# Designing a nanobody against AlpA

The target is the prophage CP4-57 regulatory protein AlpA, from Vibrionaceae.

Target sequence: MFLSSPQSSLLRSAQAASVLGVSKATLYKHIQMGILPASIKMGPGSVAWLESELDAVISARIAGYSESDIKELVSQITAQRKLSFKEAK

Starting nanobody, numbered sequentially along the chain: QVQLVESGGGLVQPGGSLRLSCAASGITGIINMGGWYRQAPGKQRELVARSLSADRTNYADSVKGRFTISRDNDKSTVYLQMNSLKPEDTAVYYCNIVSYSYVSGSFSFSWGQGTQVTVSS

Computed backbone of the complex, before any changes:
Amino acid sequence: MFLSSPQSSLLRSAQAASVLGVSKATLYKHIQMGILPASIKMGPGSVAWLESELDAVISARIAGYSESDIKELVSQITAQRKLSFKEAK
Amino acid sequence: QVQLVESGGGLVQPGGSLRLSCAASGITGIINMGGWYRQAPGKQRELVARSLSADRTNYADSVKGRFTISRDNDKSTVYLQMNSLKPEDTAVYYCNIVSYSYVSGSFSFSWGQGTQVTVSS
Repeated sequence: MFLSSPQSSLLRSAQAASVLGVSKATLYKHIQMGILPASIKMGPGSVAWLESELDAVISARIAGYSESDIKELVSQITAQRKLSFKEAK
Repeated sequence: QVQLVESGGGLVQPGGSLRLSCAASGITGIINMGGWYRQAPGKQRELVARSLSADRTNYADSVKGRFTISRDNDKSTVYLQMNSLKPEDTAVYYCNIVSYSYVSGSFSFSWGQGTQVTVSS
């Protein structure tokens, strides 16, 4: 069974890099640059990435967003993590 | 699917004003970013103004003090008030909306088709 499940949108670093078409080193470099969302802590020593957040960045690049626009999007993605469940009906 | 309808462009004399509107339909959540970009003939599309969820705004230096971006989340509409217009503001203006869907838990990315603004005597 791959790490995805019917409800899963959580990816480990190898899966996150694969979805983005980059190496793990590039994944972390782009996070440092602010053009990819950082991982989410899942517990002690355990991190993951939300596939929906990575898909958002990919979609923005396809839509022609500049690097500056991508950085602002990443900031908004991070902020939205705190608001997601409060706004659900 | 989010669809954008832009309006308010046209021909105006230097020093005049226009108000652009970008009405979004199909949003199932909130608008996270709204922006206006412009593209003059032979030039690259450039940012004019950006409105963020935290009431932060960014303006191109060339429009600061003359243009004001705003939005009405209840109407899913982003506005650009353009005052003291100059011939160099002549361009096709494109709106852009990034919204978050409470239903899908994902972001939606939309560009308008563009509205022509022409500033000439």

All structures and outcomes here come from computation, not from measurement.

1. The first mutant changes the nanobody's Asn32 to Gly in CDR1 and Asn96 to Phe in CDR3. Asn32 grazes target Gln76 and Gln80, while Asn96 hydrogen-bonds to target Tyr65. Predicted affinity is much lower, and the starting sequence remains the working design. No reliable binding pose emerges. Phenylalanine cannot reproduce the hydrogen bond and glycine may loosen CDR1, but either substitution could be responsible.

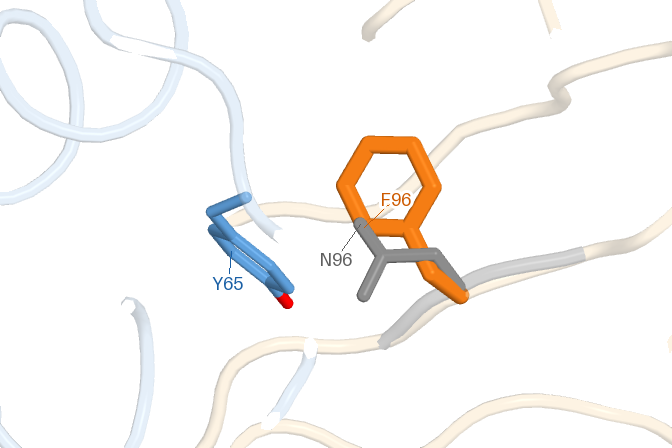
Asn96 to Phe near target Tyr65, with the mutant laid onto the earlier pose, the old side chain in gray, the new one in orange and the target in blue. The close-ups each come from a single predicted structure, whose polar contacts are dashed; the description keeps to bonds found in a majority of the models.

2. Phe107 to Trp alters a CDR3 residue that rests against target Ala56, Ile77 and Gln80. The modelled interaction gets stronger, and this mutant becomes the working design. Tryptophan keeps Ile77 and Gln80, leaves Ala56, and reaches target Glu53 and Gln76. Elsewhere, the nanobody's Tyr102 gains packing and a hydrogen bond with Gln80, while Asn96 loses its bond to Tyr65. The larger ring probably spans the surface between two target helices more fully.

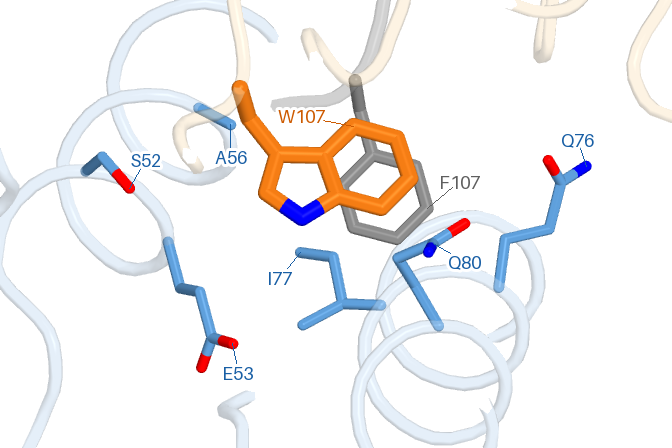
Phe107 to Trp, with target Glu53, Ala56, Gln76, Ile77 and Gln80.

3. Two CDR1 substitutions come together, Asn32 to Ser and Met33 to Leu. In the working design, Asn32 hydrogen-bonds to target Gln76, including through the backbone, and Met33 lies against target Tyr65, Glu72, Leu73 and Gln76. The mutant underperforms in silico and is dropped. Serine retains a bond to Gln76 but not the backbone one, and leucine keeps only Tyr65 and Leu73. The nanobody's Asn96 regains its bond to Tyr65, but Asn58 lets go of target Asp69 and Tyr102 of target Gln80. Branched leucine may lack methionine's reach, though its effect is not isolated.

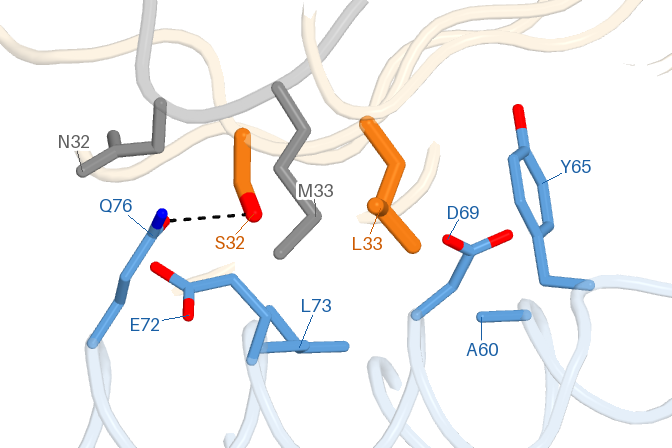
Met33 to Leu and Asn32 to Ser, with target Tyr65, Glu72, Leu73 and Gln76.

4. Met33 to Leu is now paired with Ser104 to Pro in CDR3. Met33 has the contacts just described, and Ser104 only brushes target Pro6 and Gln7. The modelled interaction gets far weaker, so neither is kept. The complex cannot be placed with confidence. Leucine at 33 is common to this mutant and the previous one, which casts suspicion on it, but proline may also force CDR3 into an unsuitable shape.

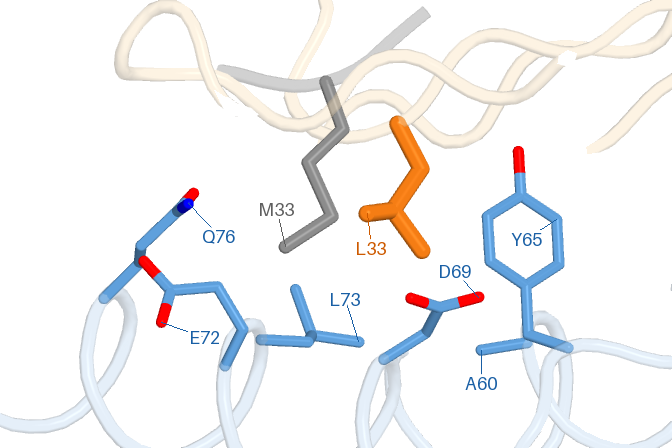
Met33 to Leu, with target Tyr65, Glu72, Leu73 and Gln76.

5. Tyr102 to Asp replaces a CDR3 ring that leans on target Gln80 and hydrogen-bonds to it. Predicted affinity is lower, and tyrosine stays. The nanobody adopts a different pose, in which the aspartate makes only glancing contact with target Thr26. A short, charged side chain probably cannot supply the same packing, although the changed pose makes a local explanation uncertain.

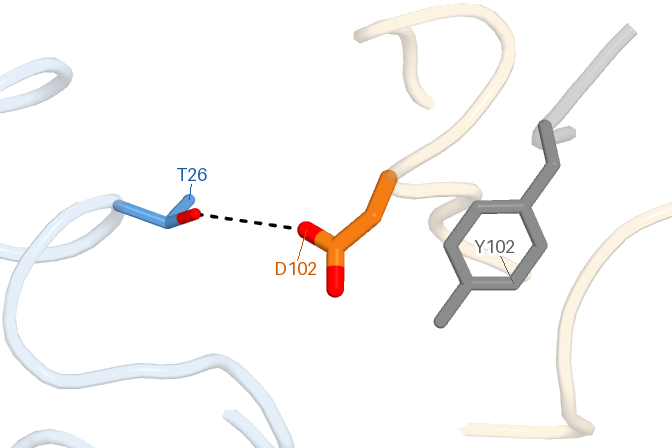
Tyr102 to Asp near target Thr26, with the old binder laid onto the new pose.

6. This mutant combines Leu52 to Ala in CDR2 with Trp107 to Ile. Leu52 touches target Asp69 and makes a backbone hydrogen bond to target Gln76, while Trp107 covers target Glu53, Gln76, Ile77 and Gln80. In silico it underperforms badly and is discarded. No dependable pose is found. Both replacements are hydrophobic but smaller, suggesting that nonpolar character is not enough without the bulk to reach the target.

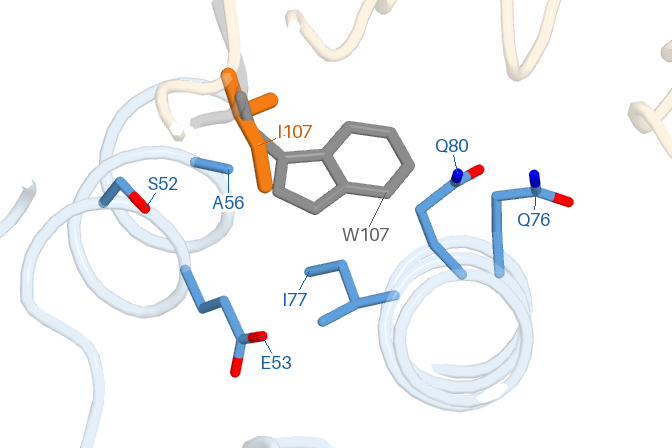
Trp107 to Ile, with target Glu53, Gln76, Ile77 and Gln80.

7. Arg50 to Phe changes a CDR2 residue that lies against target Tyr65 and forms a salt bridge with target Asp69. The modelled interaction gets weaker, so arginine is retained. Phenylalanine still contacts Tyr65, but the salt bridge is gone, as is the hydrogen bond from the nanobody's Tyr102 to target Gln80. Arginine likely suits this spot because it offers both a surface for packing and a positive charge.

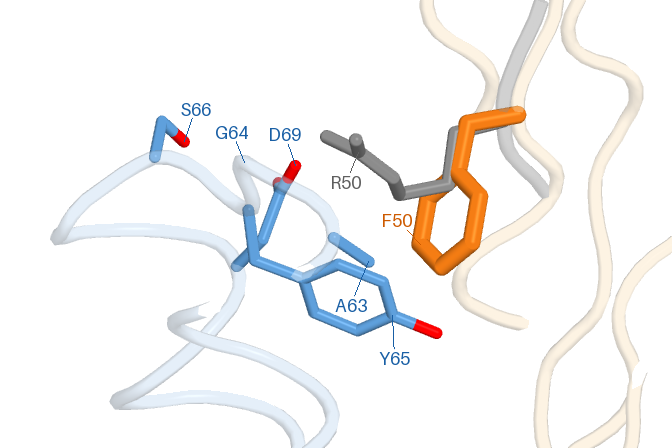
Arg50 to Phe, with target Ala63, Tyr65 and Asp69.

8. In CDR3, Phe109 to Ile replaces a ring seated against target Ser59, Ala60, Ala63 and Tyr65. Predicted affinity is lower, and the working design stands. Isoleucine leaves these partners and touches target Ala56 instead. Small serine and alanine side chains leave a helix face exposed, and a flat ring probably covers it better than a shorter, branched group.

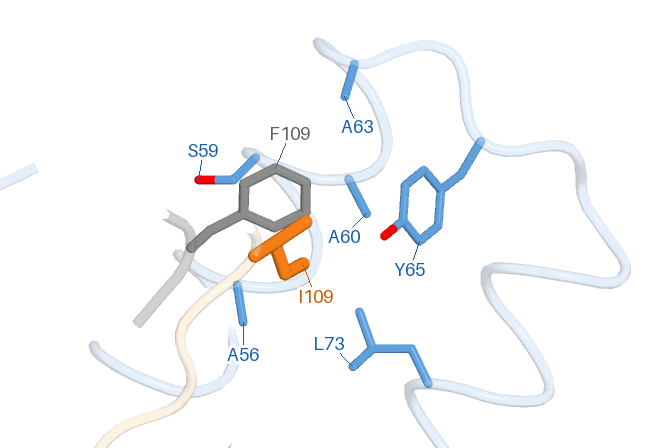
Phe109 to Ile, with target Ala56, Ser59, Ala60, Ala63 and Tyr65.

9. Trp107 to Thr and Phe109 to Val are tried together. The tryptophan bridges target Glu53 and the helix bearing Ile77, and the phenylalanine covers the target from Ser59 to Tyr65. The result is a much weaker modelled interaction, and both are rejected. The prediction offers no trustworthy pose. Losing both rings plausibly strips away much of the buried surface, though their shares cannot be separated.

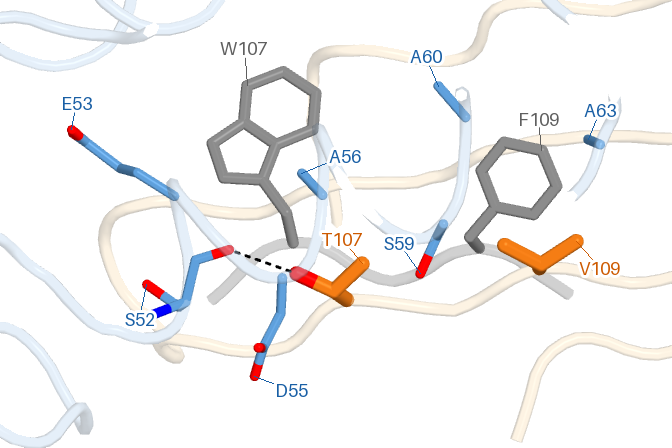
Trp107 to Thr and Phe109 to Val, with target Glu53, Ala56, Ser59, Ala60 and Ala63.

10. Val98 to Pro accompanies Tyr100 to Ile, both in CDR3. Val98 skims target Tyr65 and Leu73, while Tyr100 rests on target Gln80 and hydrogen-bonds to target Ser84. Predicted affinity is far lower, and the pair is set aside. Proline contacts Leu73, and isoleucine keeps Gln80 but has no hydroxyl for Ser84. The nanobody's Arg50 gains packing with target Asp69, but Tyr37, Asn58 and Tyr102 lose their hydrogen bonds to the target. Such scattered losses suggest a shifted interface, perhaps because proline constrains the backbone.

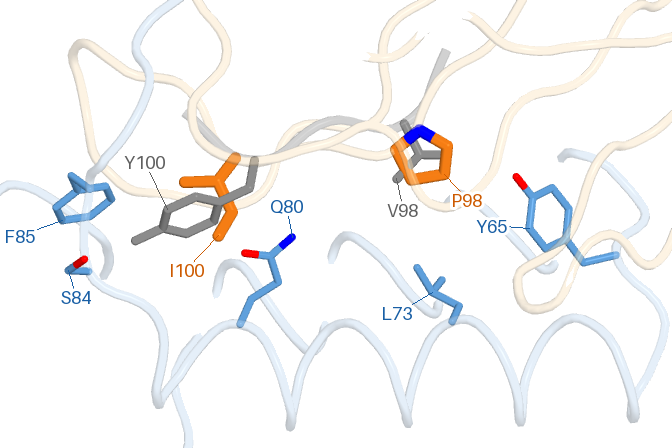
Tyr100 to Ile and Val98 to Pro, with target Tyr65, Leu73, Gln80 and Ser84.

11. The substitutions here are Asn96 to Gln and Phe109 to Ser. Asn96 makes only light contact with target Tyr65 at this stage, whereas Phe109 sits against Tyr65 and the helix preceding it. This mutant underperforms by a wide margin in silico and is not kept. Its pose is unresolved. Losing the ring is the likelier cause, given the result with isoleucine at 109, but the longer glutamine may contribute.

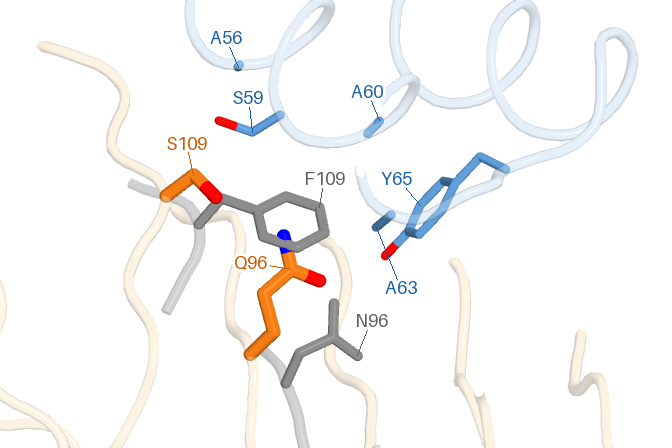
Phe109 to Ser and Asn96 to Gln, with target Ser59, Ala60, Ala63 and Tyr65.

12. Val98 to Ile is combined with Gly105 to Arg in CDR3. Val98 is at the edge of contact with target Tyr65 and Leu73, and Gly105 with target Ser52. Predicted affinity is higher, and both substitutions enter the working design. Isoleucine now nestles against Tyr65 and Leu73, while arginine finds no lasting partner. The extra carbon plausibly fills a small hydrophobic gap, although an indirect effect of arginine on the loop cannot be excluded.

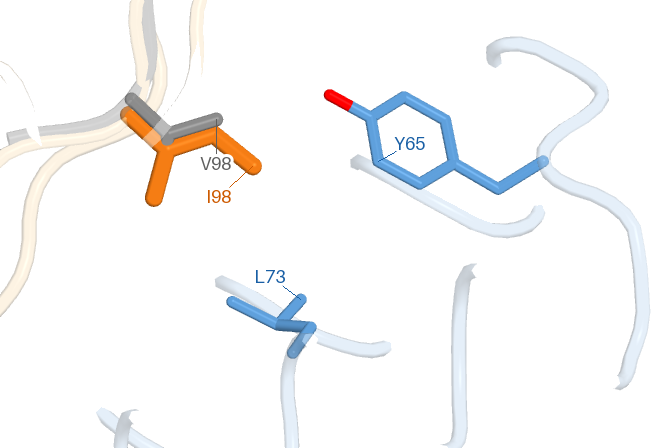
Val98 to Ile, with target Tyr65 and Leu73.

13. Asn32 to Ser returns, this time with Gly35 to Ser in CDR1. Asn32 now only grazes target Gln76 and Gln80, and Gly35 has no consistent contact. The mutant outperforms the working design in silico and replaces it. Ser32 hydrogen-bonds to Gln76 and Ser35 to target Tyr65, while the nanobody's Met33 gains packing against Tyr65. Small hydroxyl groups seem to add bonds without crowding, though neither gets sole credit. Since Ser32 is acceptable here, Leu33 looks the likelier problem in mutant 3.

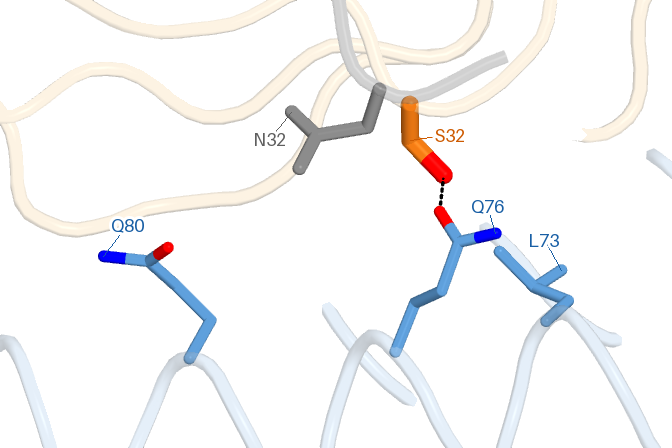
Asn32 to Ser, with target Leu73, Gln76 and Gln80.

14. This mutant carries Met33 to Lys and Phe109 to Met. Met33 lies against target Tyr65, Glu72 and Leu73, and Phe109 against target Ser59, Ala60, Ala63 and Tyr65. The modelled interaction gets much weaker, and neither substitution is carried forward. No convincing pose is obtained. Although Glu72 is acidic, lysine would bring a charge into a largely nonpolar patch, and flexible methionine may be a poor stand-in for a ring.

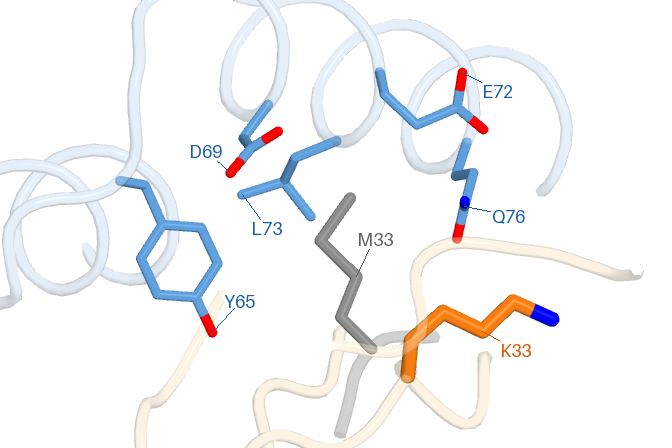
Met33 to Lys, with the mutant laid onto the earlier pose near target Tyr65, Glu72 and Leu73.

15. Ser101 to Asp alters a CDR3 residue with no regular target partner. Predicted affinity is essentially unchanged, and the working design keeps serine. Aspartate also stays clear of the target. The side chain probably faces solvent, where a charge costs little and gains little.

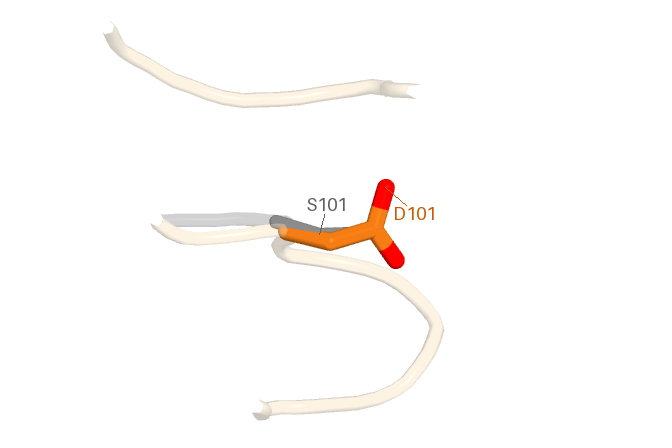
Ser101 to Asp, with no target residue close enough to be drawn.

16. Tyr100 to Ser is paired with Trp107 to Phe. Tyr100 contacts target Gln80 and bonds to target Ser84. Trp107 now covers target Ser52, Glu53, Gln76, Ile77 and Gln80, with a backbone hydrogen bond to Ser52. The mutant underperforms heavily in silico and is dropped. Serine bonds to Gln80 instead of Ser84, and phenylalanine keeps only Ile77 and Gln80. The nanobody's Tyr102 gains packing with Gln80, but Ser35 loses its bond to target Tyr65. Reduced reach at both positions is a likely explanation, consistent with mutant 2.

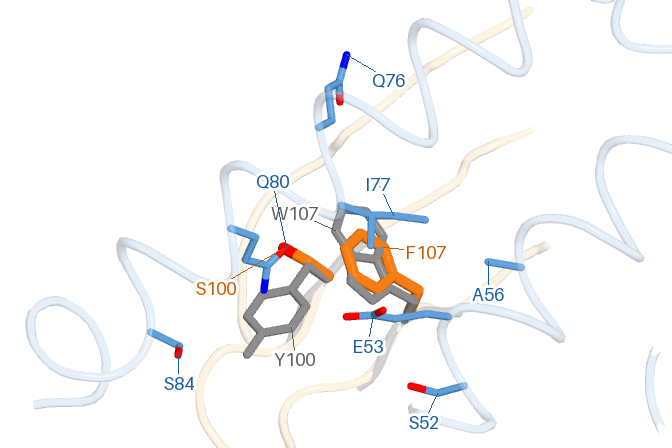
Trp107 to Phe and Tyr100 to Ser, with target Ser52, Glu53, Gln76, Ile77, Gln80 and Ser84.

17. Asn58 to Glu changes a CDR2 residue in slight contact with target Asp69. Predicted affinity is much lower, so asparagine stays. Glutamate puts a negative charge close to Asp69, and the nanobody's Arg50 loses its salt bridge there. Its Leu52 also loses the backbone bond to target Gln76, and Trp107 its packing with target Ser52. New contacts do not compensate: Arg56 pairs with Asp69, Arg50 bonds to the backbone of target Ala63, and Leu52 meets target Tyr65. Charge repulsion probably drives this rearrangement.

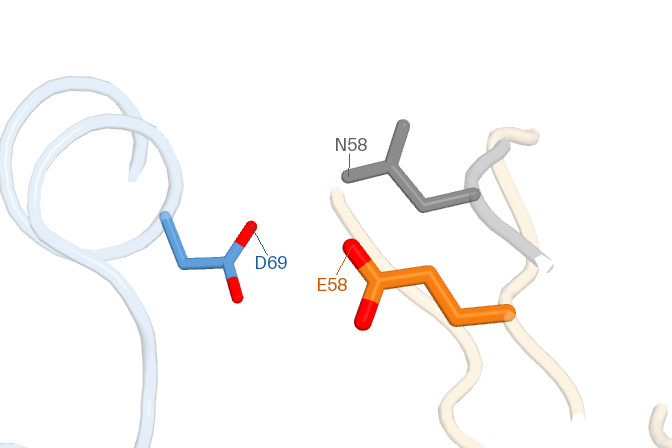
Asn58 to Glu, with target Asp69.

18. Arg56 to Ile replaces a CDR2 residue that forms a salt bridge with target Glu72. The modelled interaction is about as strong as before, and arginine remains. Isoleucine makes no persistent contact with the target. The bridge therefore seems to contribute little, perhaps because it is exposed to water.

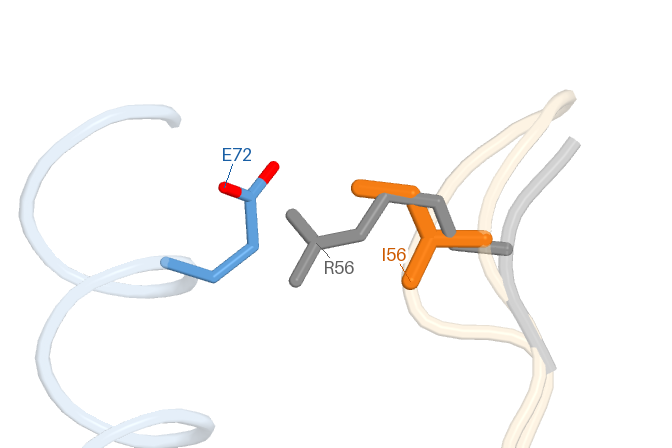
Arg56 to Ile, with target Glu72.

The best design overall is mutant 13, which carries Asn32 to Ser, Gly35 to Ser, Val98 to Ile, Gly105 to Arg and Phe107 to Trp. Its predicted affinity is far higher than that of the starting nanobody, and its interface is modelled with confidence.

Final sequence: QVQLVESGGGLVQPGGSLRLSCAASGITGIISMGSWYRQAPGKQRELVARSLSADRTNYADSVKGRFTISRDNDKSTVYLQMNSLKPEDTAVYYCNIISYSYVSRSWSFSWGQGTQVTVSS

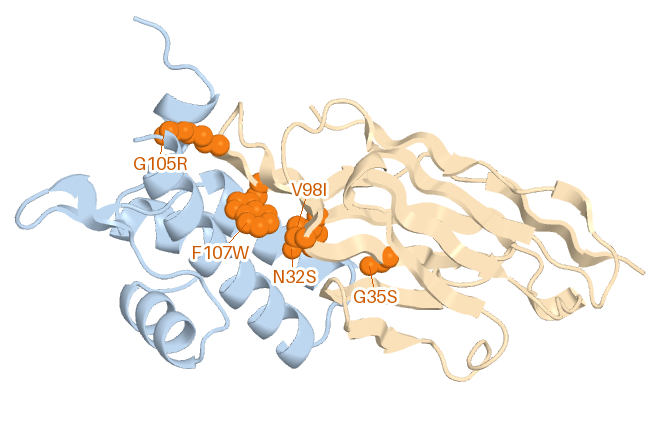
The whole final complex, with the target in pale blue, the nanobody in pale orange and the side chains that differ from the start as orange spheres.

The predictions favor a binder that covers two AlpA helices and the loop residue Tyr65 between them with aromatic and nonpolar side chains. Nanobody position 107 does best with tryptophan, reaching from target Ser52 and Glu53 to Gln76, Ile77 and Gln80. Position 109 prefers phenylalanine over target Ser59, Ala60, Ala63 and Tyr65. The nanobody's Met33 and Ile98 fit against target Tyr65 and Leu73, and its Tyr100 spans target Gln80 and Ser84, although these positions were only changed in pairs.

Around this core, the predictions favor small polar groups, with nanobody Ser32 bonding to target Gln76, and Ser35 and Asn96 to target Tyr65. Target Asp69 calls for the positive charge of Arg50, whereas nanobody positions 56 and 101 tolerate the substitutions tried. The changes to avoid are smaller side chains at 107 and 109, a negative charge at 58 and aspartate at 102. Less certainly, the predictions also disfavor leucine or lysine at 33 and proline at 98 or 104.